# Single substitutions in an antibody Fv against a DUF2007 protein

The target was a DUF2007 domain-containing protein from Eubacteriales.

Target sequence: MDKLVTLRTFFDATEAHIIKSLLESEGIKAHLLDEHSATYVYSPITIGGIRLVVHQSDIEAAKEILSSMD

Starting Fv, with each chain numbered sequentially: VH: QVQLVQSGAEMKKPGSSVKVSCKASGGSSKKLPIDWVRQAPGQGLEWMGGIGFVLGRTKYAEKFQGRLTITADRATNTAYMELSSLRFEDTAIYYCARPSVSASVYVLFGYWGQGTLVTVSS VL: DIVMTQSPLSLPVTPGEPASISCRSNQSLDDSFGISLLNWYLQRPGQSPQVLIYFGSYRAPGVPDRFSGSGSGTDFTLKISRVEAEDVGVYYCMQDLEDPPTFGPGTKVDIK

The two are predicted to dock like this:
């Protein structure tokens, strides 16, 4: 079973979209979630705001892409 | 200004192969993908495939799987497509395209090459 | 694959008149943040396509105010408030929500 794990969090949806698009251009499926849309405990104040998640099997490839961006 | 410059027009016979280059210049990041889109005479746009410049992974439209090979040279910011076993219906203009990334927005196919006419005839 | 349709496929116009082009998809193009991943491109005769509108409604740099995009979900519209001779060409919508990216069939705008 290949579950989704958080790769990175963002305050800015446009920055998150850039990273998601870059991952997908390299064949890594990625999703952007509001911190409140997961199964986590509700918080009225969103810190970070946005989670970028990938399948656990892709986490090392995704990290490689992020590290190439410096 | 970002520019995508493609190699020149090709005249090919059925059964042969064609290789088209696409070089990005003018400040386009070497980490962004390049995709290939073709247009047969009088027809619409058809996505063929693309390549990521970080890991070199490729994506191909199902109809081209097995005949299309896309490669990239990140050092020269250049992508290549090679289409084999050419048929008359492969006569088309072949475009490369790259996303534009500005104002924190990723716009797919924001920049396009000038197109390369490939004519397949006996 | 997400299927894109456009209507009309051919649109004869008179300069100075408004024009409207419809694009529809067989599933929603909105992401989880309500952004519509729908782009519009114009291909003028003999030229490469160029982006006009992204995210359903935002004009790309250099695109005149007479072009506007609207819609969400599965139904999108491109409007030209006053058609000019240079607006002749084929207009394509394209979705960027899911791989593979897919184009509509195009709407040819031409002078009557």
């Amino acid at each position: 079973m290949d579950k989704l794990v958080t790769l990175r969090t963002f305050f800015d949806a446009t920055e998150a979209h850039i990273i998601k698009s870059l991952l997908e251009s390299e064949g890594i499926k990625a999703h952007l979630l509001d911190e409140h849309s997961a199964t986590y405990v509700y918080s009225p104040i969103t810190i970070g705001g946005i989670r970028l998640v990938v399948h656990q099997s892709d986490i090392e490839a995704a990290k490689e892409i992020l590290s190439s961006m410096d | 200004q970002v520019q995508l410059v493609q190699s020149g027009a090709e005249m090919k016979k059925p059964g042969s192969s064609v290789k088209v280059s696409c070089k990005a210049s003018g400040g386009s990041s070497k980490k962004l993908p390049i995709d290939w889109v073709r247009q047969a005479p009088g027809q619409g746009l058809e996505w063929m495939g693309g390549i990521g410049f970080v890991l070199g992974r490729t994506k191909y439209a199902e109809k081209f799987q097995g005949r299309l090979t896309i490669t990239a040279d990140r050092a020269t910011n250049t992508a290549y497509m090679e289409l084999s076993s050419l048929r008359f219906e492969d006569t088309a203009i072949y475009y490369c395209a790259r996303p534009s990334v500005s104002a924190s927005v990723y716009v797919l196919f924001g920049y396009w090459g000038q197109g390369t006419l490939v004519t397949v005839s006996s | 694959d997400i299927v894109m349709t456009q209507s009309p496929l051919s649109l004869p116009v008179t300069p100075g008149e408004p024009a409207s082009i419809s694009c529809r998809s067989n599933q929603s193009l909105d992401d989880s943040f309500g952004i519509s991943l729908l782009n519009w491109y114009l291909q003028r005769p003999g030229q490469s396509p160029q982006v006009l509108i992204y995210f359903g409604s935002y004009r790309a740099p250099g695109v005149p105010d007479r072009f506007s995009g609207s819609g969400s979900g599965t139904d999108f519209t491109l409007k030209i408030s006053r058609v000019e001779a240079e607006d002749v060409g084929v207009y394509y919508c394209m979705q960027d929500l899911e791989d593979p990216p897919t184009f509509g069939p195009g709407t040819k705008v031409d002078i009557k």

All structures and outcomes described here were predicted by computation, and none was checked in the laboratory.

## 1. Heavy Tyr106Arg

Heavy Tyr106Arg, in CDR-H3, left predicted affinity about the same as in the starting design and was not kept. The tyrosine had rested against target Ser21, whereas the arginine lay against target Ile18, and heavy Lys59 gained a hydrogen bond to the backbone of target Glu24. The gains and the loss may have offset each other.

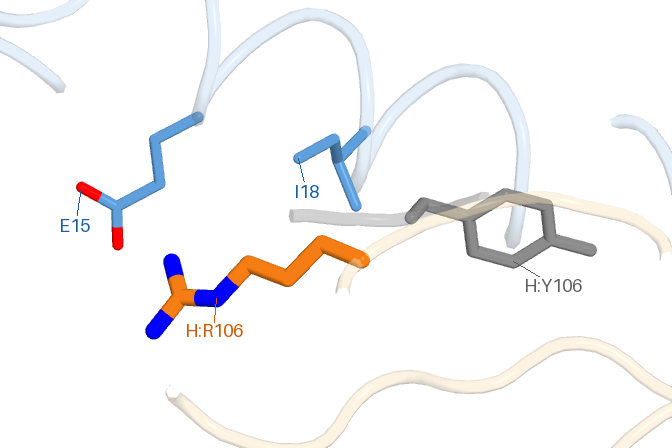
Heavy Tyr106Arg, with the old side chain (gray) overlaid on the new (orange) and target Glu15 and Ile18 in blue. Only one of the repeated predictions is pictured each time, with dashes for its possible hydrogen bonds; the discussion ignores those that don't recur across predictions.

## 2. Heavy Ser104Pro

Heavy Ser104Pro, also in CDR-H3, was predicted to be harmless but no improvement, so the starting design stood. The serine had only grazed target Ile18, and the proline made no lasting contact. The loop apparently tolerated both a more constrained backbone and the loss of the hydroxyl.

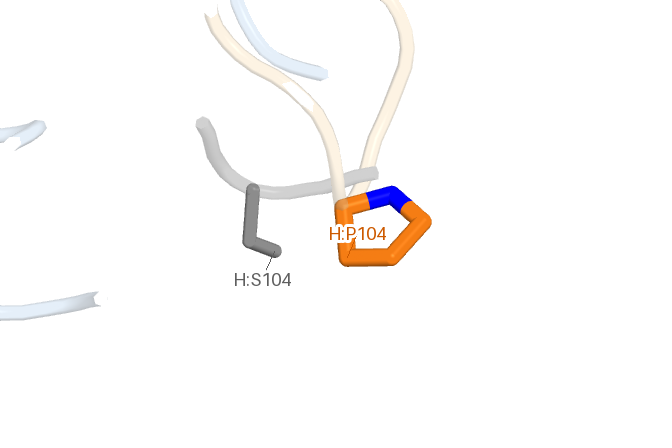
Heavy Ser104Pro in overlay, with no target residue near enough to show.

## 3. Heavy Leu55Val

Predicted affinity was essentially unchanged by heavy Leu55Val in CDR-H2, and leucine was retained. The leucine had packed against target Ala61. The shorter valine met target Ile65 instead and formed a backbone hydrogen bond to target Glu26, suggesting that either aliphatic residue could fit against this helix.

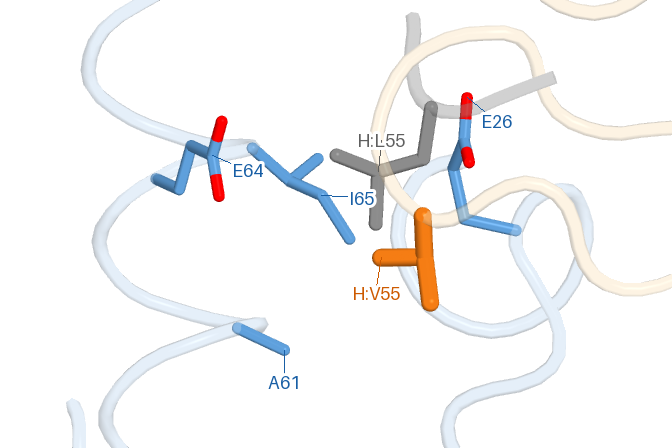
Heavy Leu55Val with target Glu26, Ala61, Glu64 and Ile65.

## 4. Heavy Val54Ile

The CDR-H2 mutant heavy Val54Ile had higher predicted affinity and became the best design so far. Isoleucine preserved the valine's backbone hydrogen bond to target Glu26 and its packing against target Glu26 and Ile65, and it also reached target Leu22. Elsewhere, heavy Lys59 gained a hydrogen bond to the backbone of target Glu24. The extra carbon probably filled the hydrophobic space between two target helices more fully while preserving the β-branched shape.

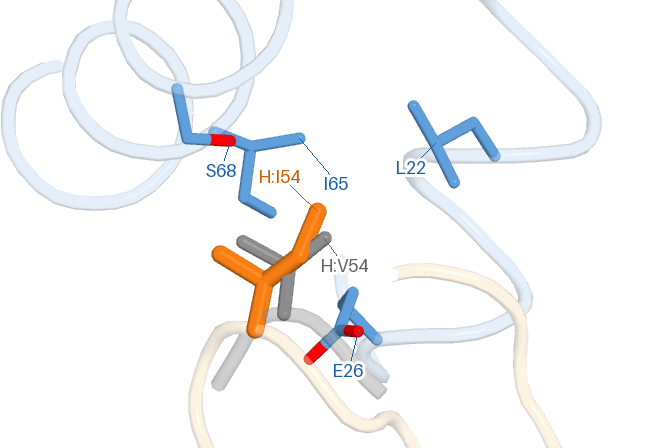
Heavy Val54Ile with target Leu22, Glu26, Ile65 and Ser68.

## 5. Light Phe33Tyr

Added to the Val54Ile design, light Phe33Tyr in CDR-L1 was predicted to be harmful and was discarded. The phenylalanine had sat against target Leu32, Asp34 and Ile50; the tyrosine exchanged the Asp34 contact for target Ala13. Heavy Lys59 lost its hydrogen bond, although heavy Leu55 gained contact with target Ile28 and heavy Arg57 formed a salt bridge with target Asp58. A hydroxyl may have fitted poorly in this largely nonpolar patch and shifted the Fv.

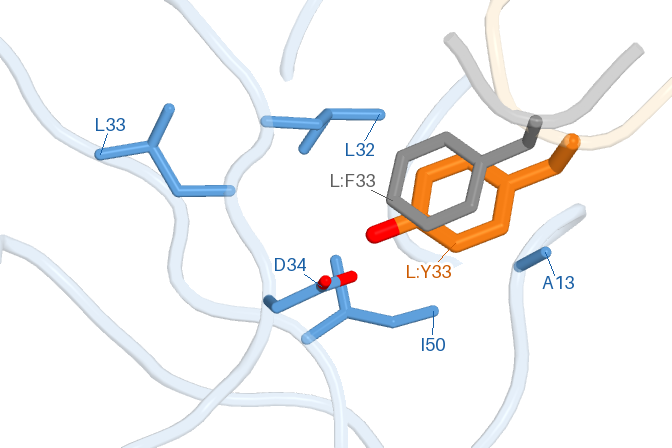
Light Phe33Tyr with target Ala13, Leu32, Leu33, Asp34 and Ile50.

## 6. Light Phe55Arg

Light Phe55Arg, in CDR-L2, was predicted to be helpful and joined heavy Val54Ile in the best design so far. Where the phenylalanine had simply packed against target His17, the arginine hydrogen-bonded to it and also lay against target Thr14. A long side chain able to donate hydrogen bonds plausibly suited these two polar helix residues in this pose.

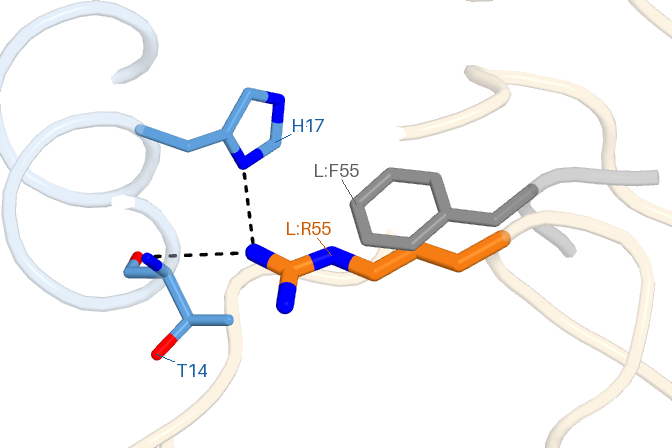
Light Phe55Arg with target Thr14 and His17.

## 7. Heavy Ser104Glu

Predicted affinity was lower with heavy Ser104Glu, which was dropped. Serine and glutamate both made only glancing contact with target Thr14 and Ile18, but the light chain rearranged around target His17. Light Arg55 lost its hydrogen bond to the histidine and light Leu37 its packing, while light Asp31 gained both kinds of contact and light Ile35 gained packing. The added negative charge may have been unfavorable near this acidic target, or may have acted through that rearrangement.

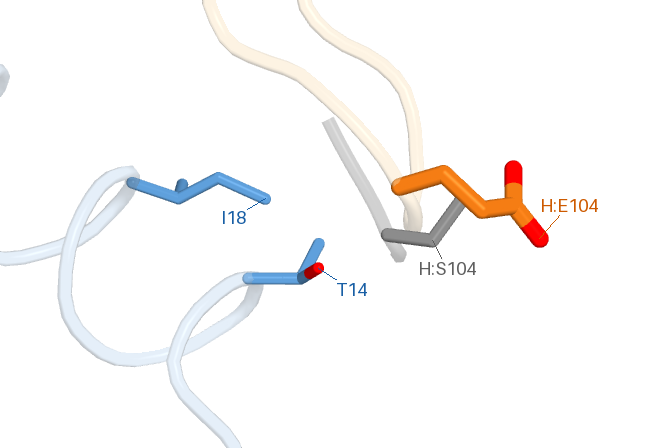
Heavy Ser104Glu with target Thr14 and Ile18.

## 8. Light Ser32Arg

Light Ser32Arg, in CDR-L1, was predicted to be neutral and was not adopted. The serine's hydrogen bond to the backbone of target Leu32 gave way to arginine packing against target Leu33. The two ways of engaging this strand appeared to be of similar value.

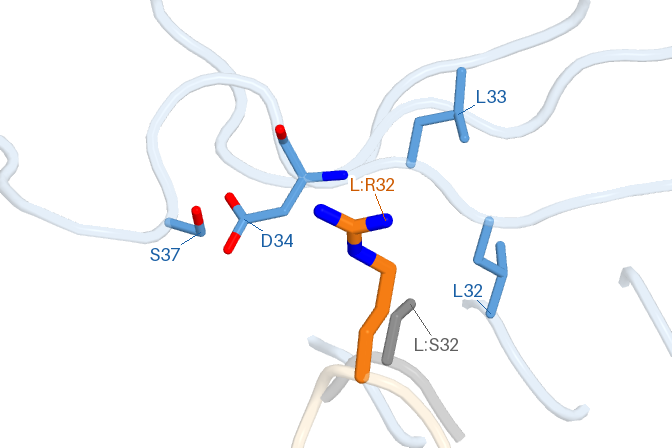
Light Ser32Arg with target Leu32, Leu33, Asp34 and Ser37.

## 9. Heavy Val105Ala

Heavy Val105Ala, in CDR-H3, gave higher predicted affinity and was carried forward with the two earlier substitutions. The valine had brushed target Ile18, and the alanine lightly touched target Thr14 and Ile18. Light Arg55 lost its hydrogen bond to target His17. These contacts did not explain the gain, though a smaller side chain may have let the loop settle more easily beside the helix.

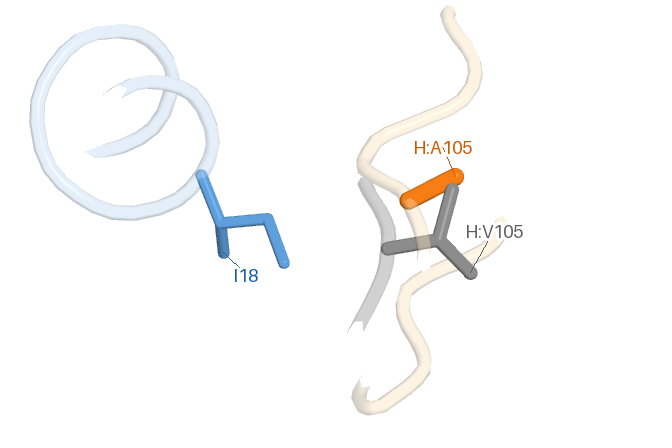
Heavy Val105Ala with target Ile18.

## 10. Heavy Leu32Arg

The CDR-H1 mutant heavy Leu32Arg roughly matched the best design so far in predicted affinity and did not replace it. Arginine packed against target Leu22, which the leucine had scarcely reached. Heavy Val101 also gained contact with target Leu22, and heavy Leu55 with target Ile28. The cost of placing a charge near a hydrophobic surface may have cancelled the extra packing.

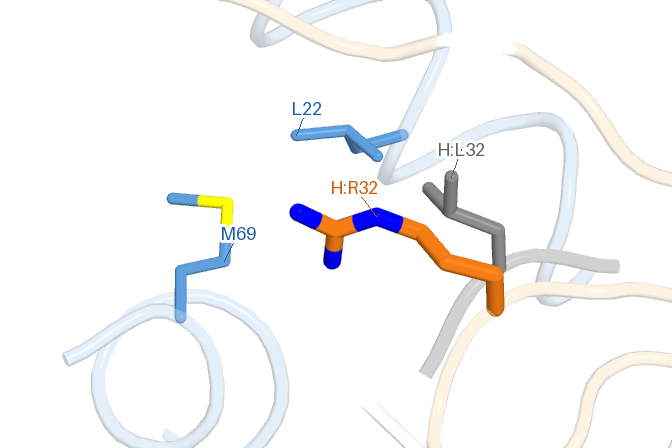
Heavy Leu32Arg with target Leu22 and Met69.

## 11. Light Arg55Phe

The reversion light Arg55Phe made little difference to predicted affinity, so arginine stayed. By this stage the arginine only skimmed target Thr14, and phenylalanine restored packing against target His17. Arginine's earlier advantage may have depended on the hydrogen bond that disappeared with heavy Val105Ala.

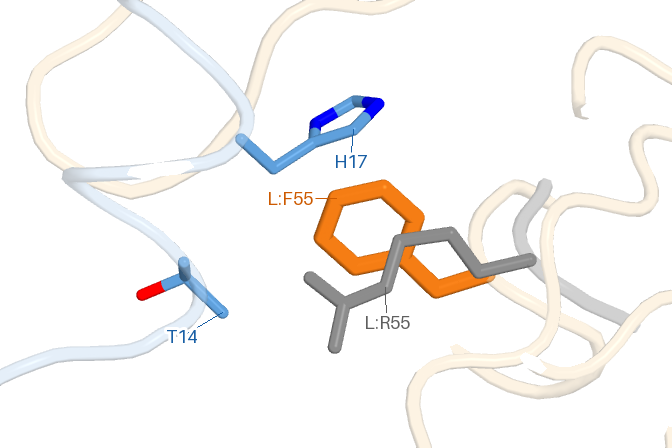
Light Arg55Phe with target Thr14 and His17.

## 12. Heavy Gly110Ala

Heavy Gly110Ala, near the end of CDR-H3, was predicted to be harmless, without a benefit that would carry it forward. Neither residue contacted the target consistently. Heavy Leu55 gained packing against target Ile28, again with no accompanying improvement.

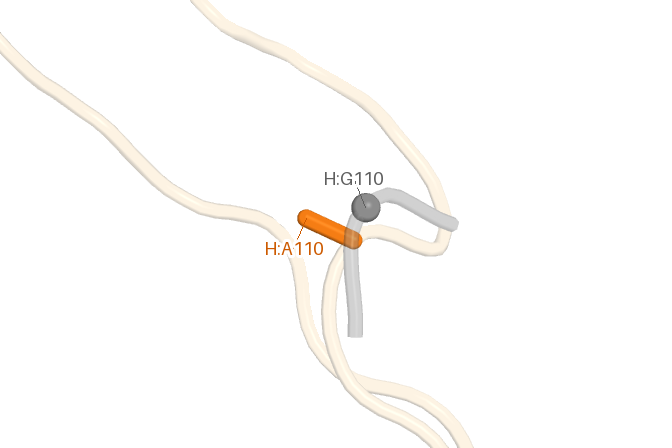
Heavy Gly110Ala, with no target residue close enough to appear.

## 13. Heavy Ala103Pro

With heavy Ala103Pro in CDR-H3, predicted affinity held about level, and alanine was kept. Both residues made only marginal contact with target Thr14 and Ile18. The loop seemed to accommodate the proline ring without profiting from its rigidity.

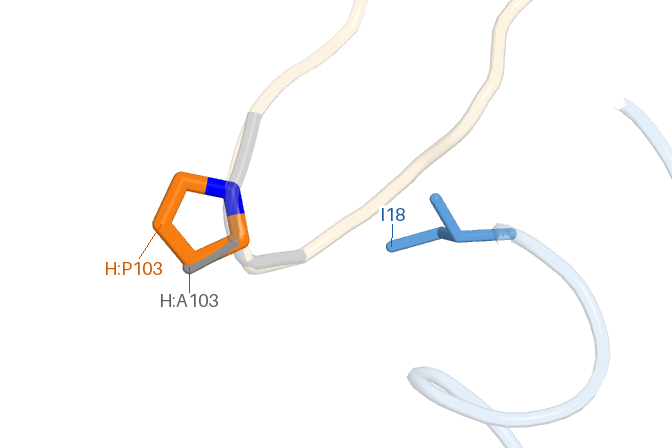
Heavy Ala103Pro with target Ile18.

## 14. Light Leu37Thr

Light Leu37Thr, in CDR-L1, was predicted to be neither helpful nor harmful and was set aside. The leucine had packed against target His17, whereas the smaller, more polar threonine hardly reached it. That packing therefore seemed to contribute little on its own.

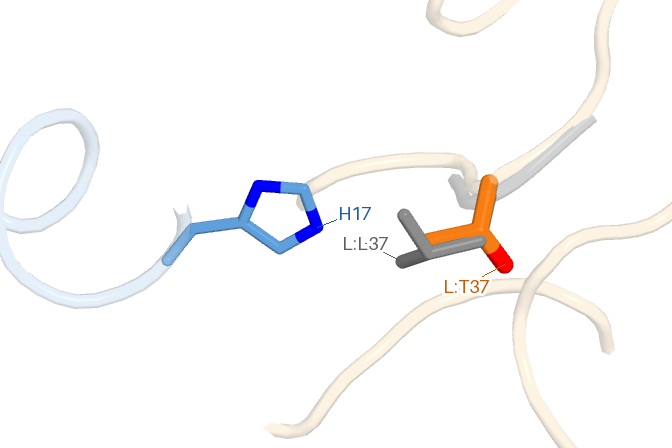
Light Leu37Thr with target His17.

## 15. Heavy Ser104Arg

Heavy Ser104Arg produced no clear change in predicted affinity, and serine remained. Like serine, arginine only grazed target Thr14 and Ile18. Because proline and arginine were both tolerated, glutamate's penalty more likely arose from negative charge than from size, although each was tried in a different background.

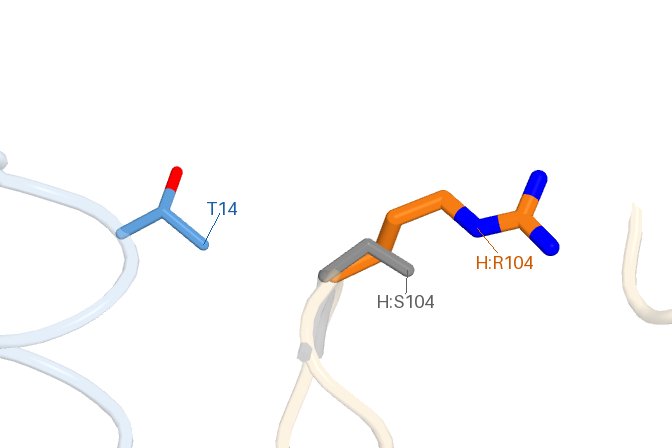
Heavy Ser104Arg with target Thr14.

## 16. Heavy Ser102Thr

The CDR-H3 mutant heavy Ser102Thr had about the same predicted affinity as the best design so far and was not retained. Both residues lightly touched target Ile18, and the added methyl group found no new partner.

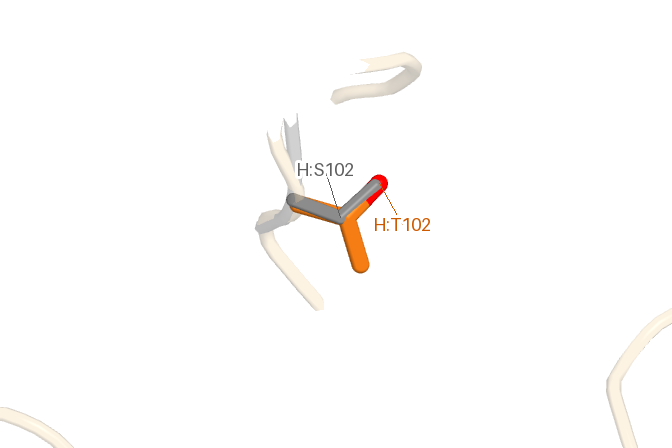
Heavy Ser102Thr, with no target residue within drawing range.

## Final design and target preferences

The best design overall carried heavy Val54Ile, heavy Val105Ala and light Phe55Arg. Its predicted affinity was far higher than that of the starting design, and its interface was modelled with moderate confidence.

Final Fv: VH: QVQLVQSGAEMKKPGSSVKVSCKASGGSSKKLPIDWVRQAPGQGLEWMGGIGFILGRTKYAEKFQGRLTITADRATNTAYMELSSLRFEDTAIYYCARPSVSASAYVLFGYWGQGTLVTVSS VL: DIVMTQSPLSLPVTPGEPASISCRSNQSLDDSFGISLLNWYLQRPGQSPQVLIYRGSYRAPGVPDRFSGSGSGTDFTLKISRVEAEDVGVYYCMQDLEDPPTFGPGTKVDIK

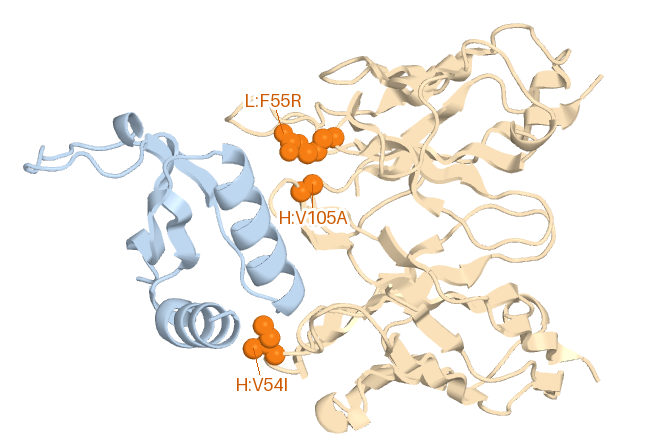
The final complex, with the target in pale blue, the Fv in pale orange and the substituted side chains as orange spheres.

CDR-H2 carried much of the modelled interface. Heavy Phe53, Ile54 and Leu55 made backbone hydrogen bonds to target Glu26, and the latter two packed against target Ile65. Around them, heavy Arg57, Lys59, Pro33 and Lys31 engaged target Glu26, Glu24, Ser25 and Ser68, respectively, while heavy Tyr106 covered target Ile18 and Ser21. Light Phe33 lay against target Leu32, Asp34 and Ile50, light Ile35 against target Ala13, and light Leu37 against target His17.

The predictions favored isoleucine over valine at heavy 54, facing the target's hydrophobic helix surface, and the smaller alanine over valine at heavy 105. Heavy 55 accepted leucine or valine, and heavy 106 tyrosine or arginine. At light 55, arginine was favored while it hydrogen-bonded to target His17, but phenylalanine served about as well once heavy Ala105 was present. Prolines in CDR-H3 and arginines at the other positions tried offered no predicted benefit. The predictions argued for avoiding a hydroxyl on the ring of light Phe33 and an acidic side chain at heavy 104.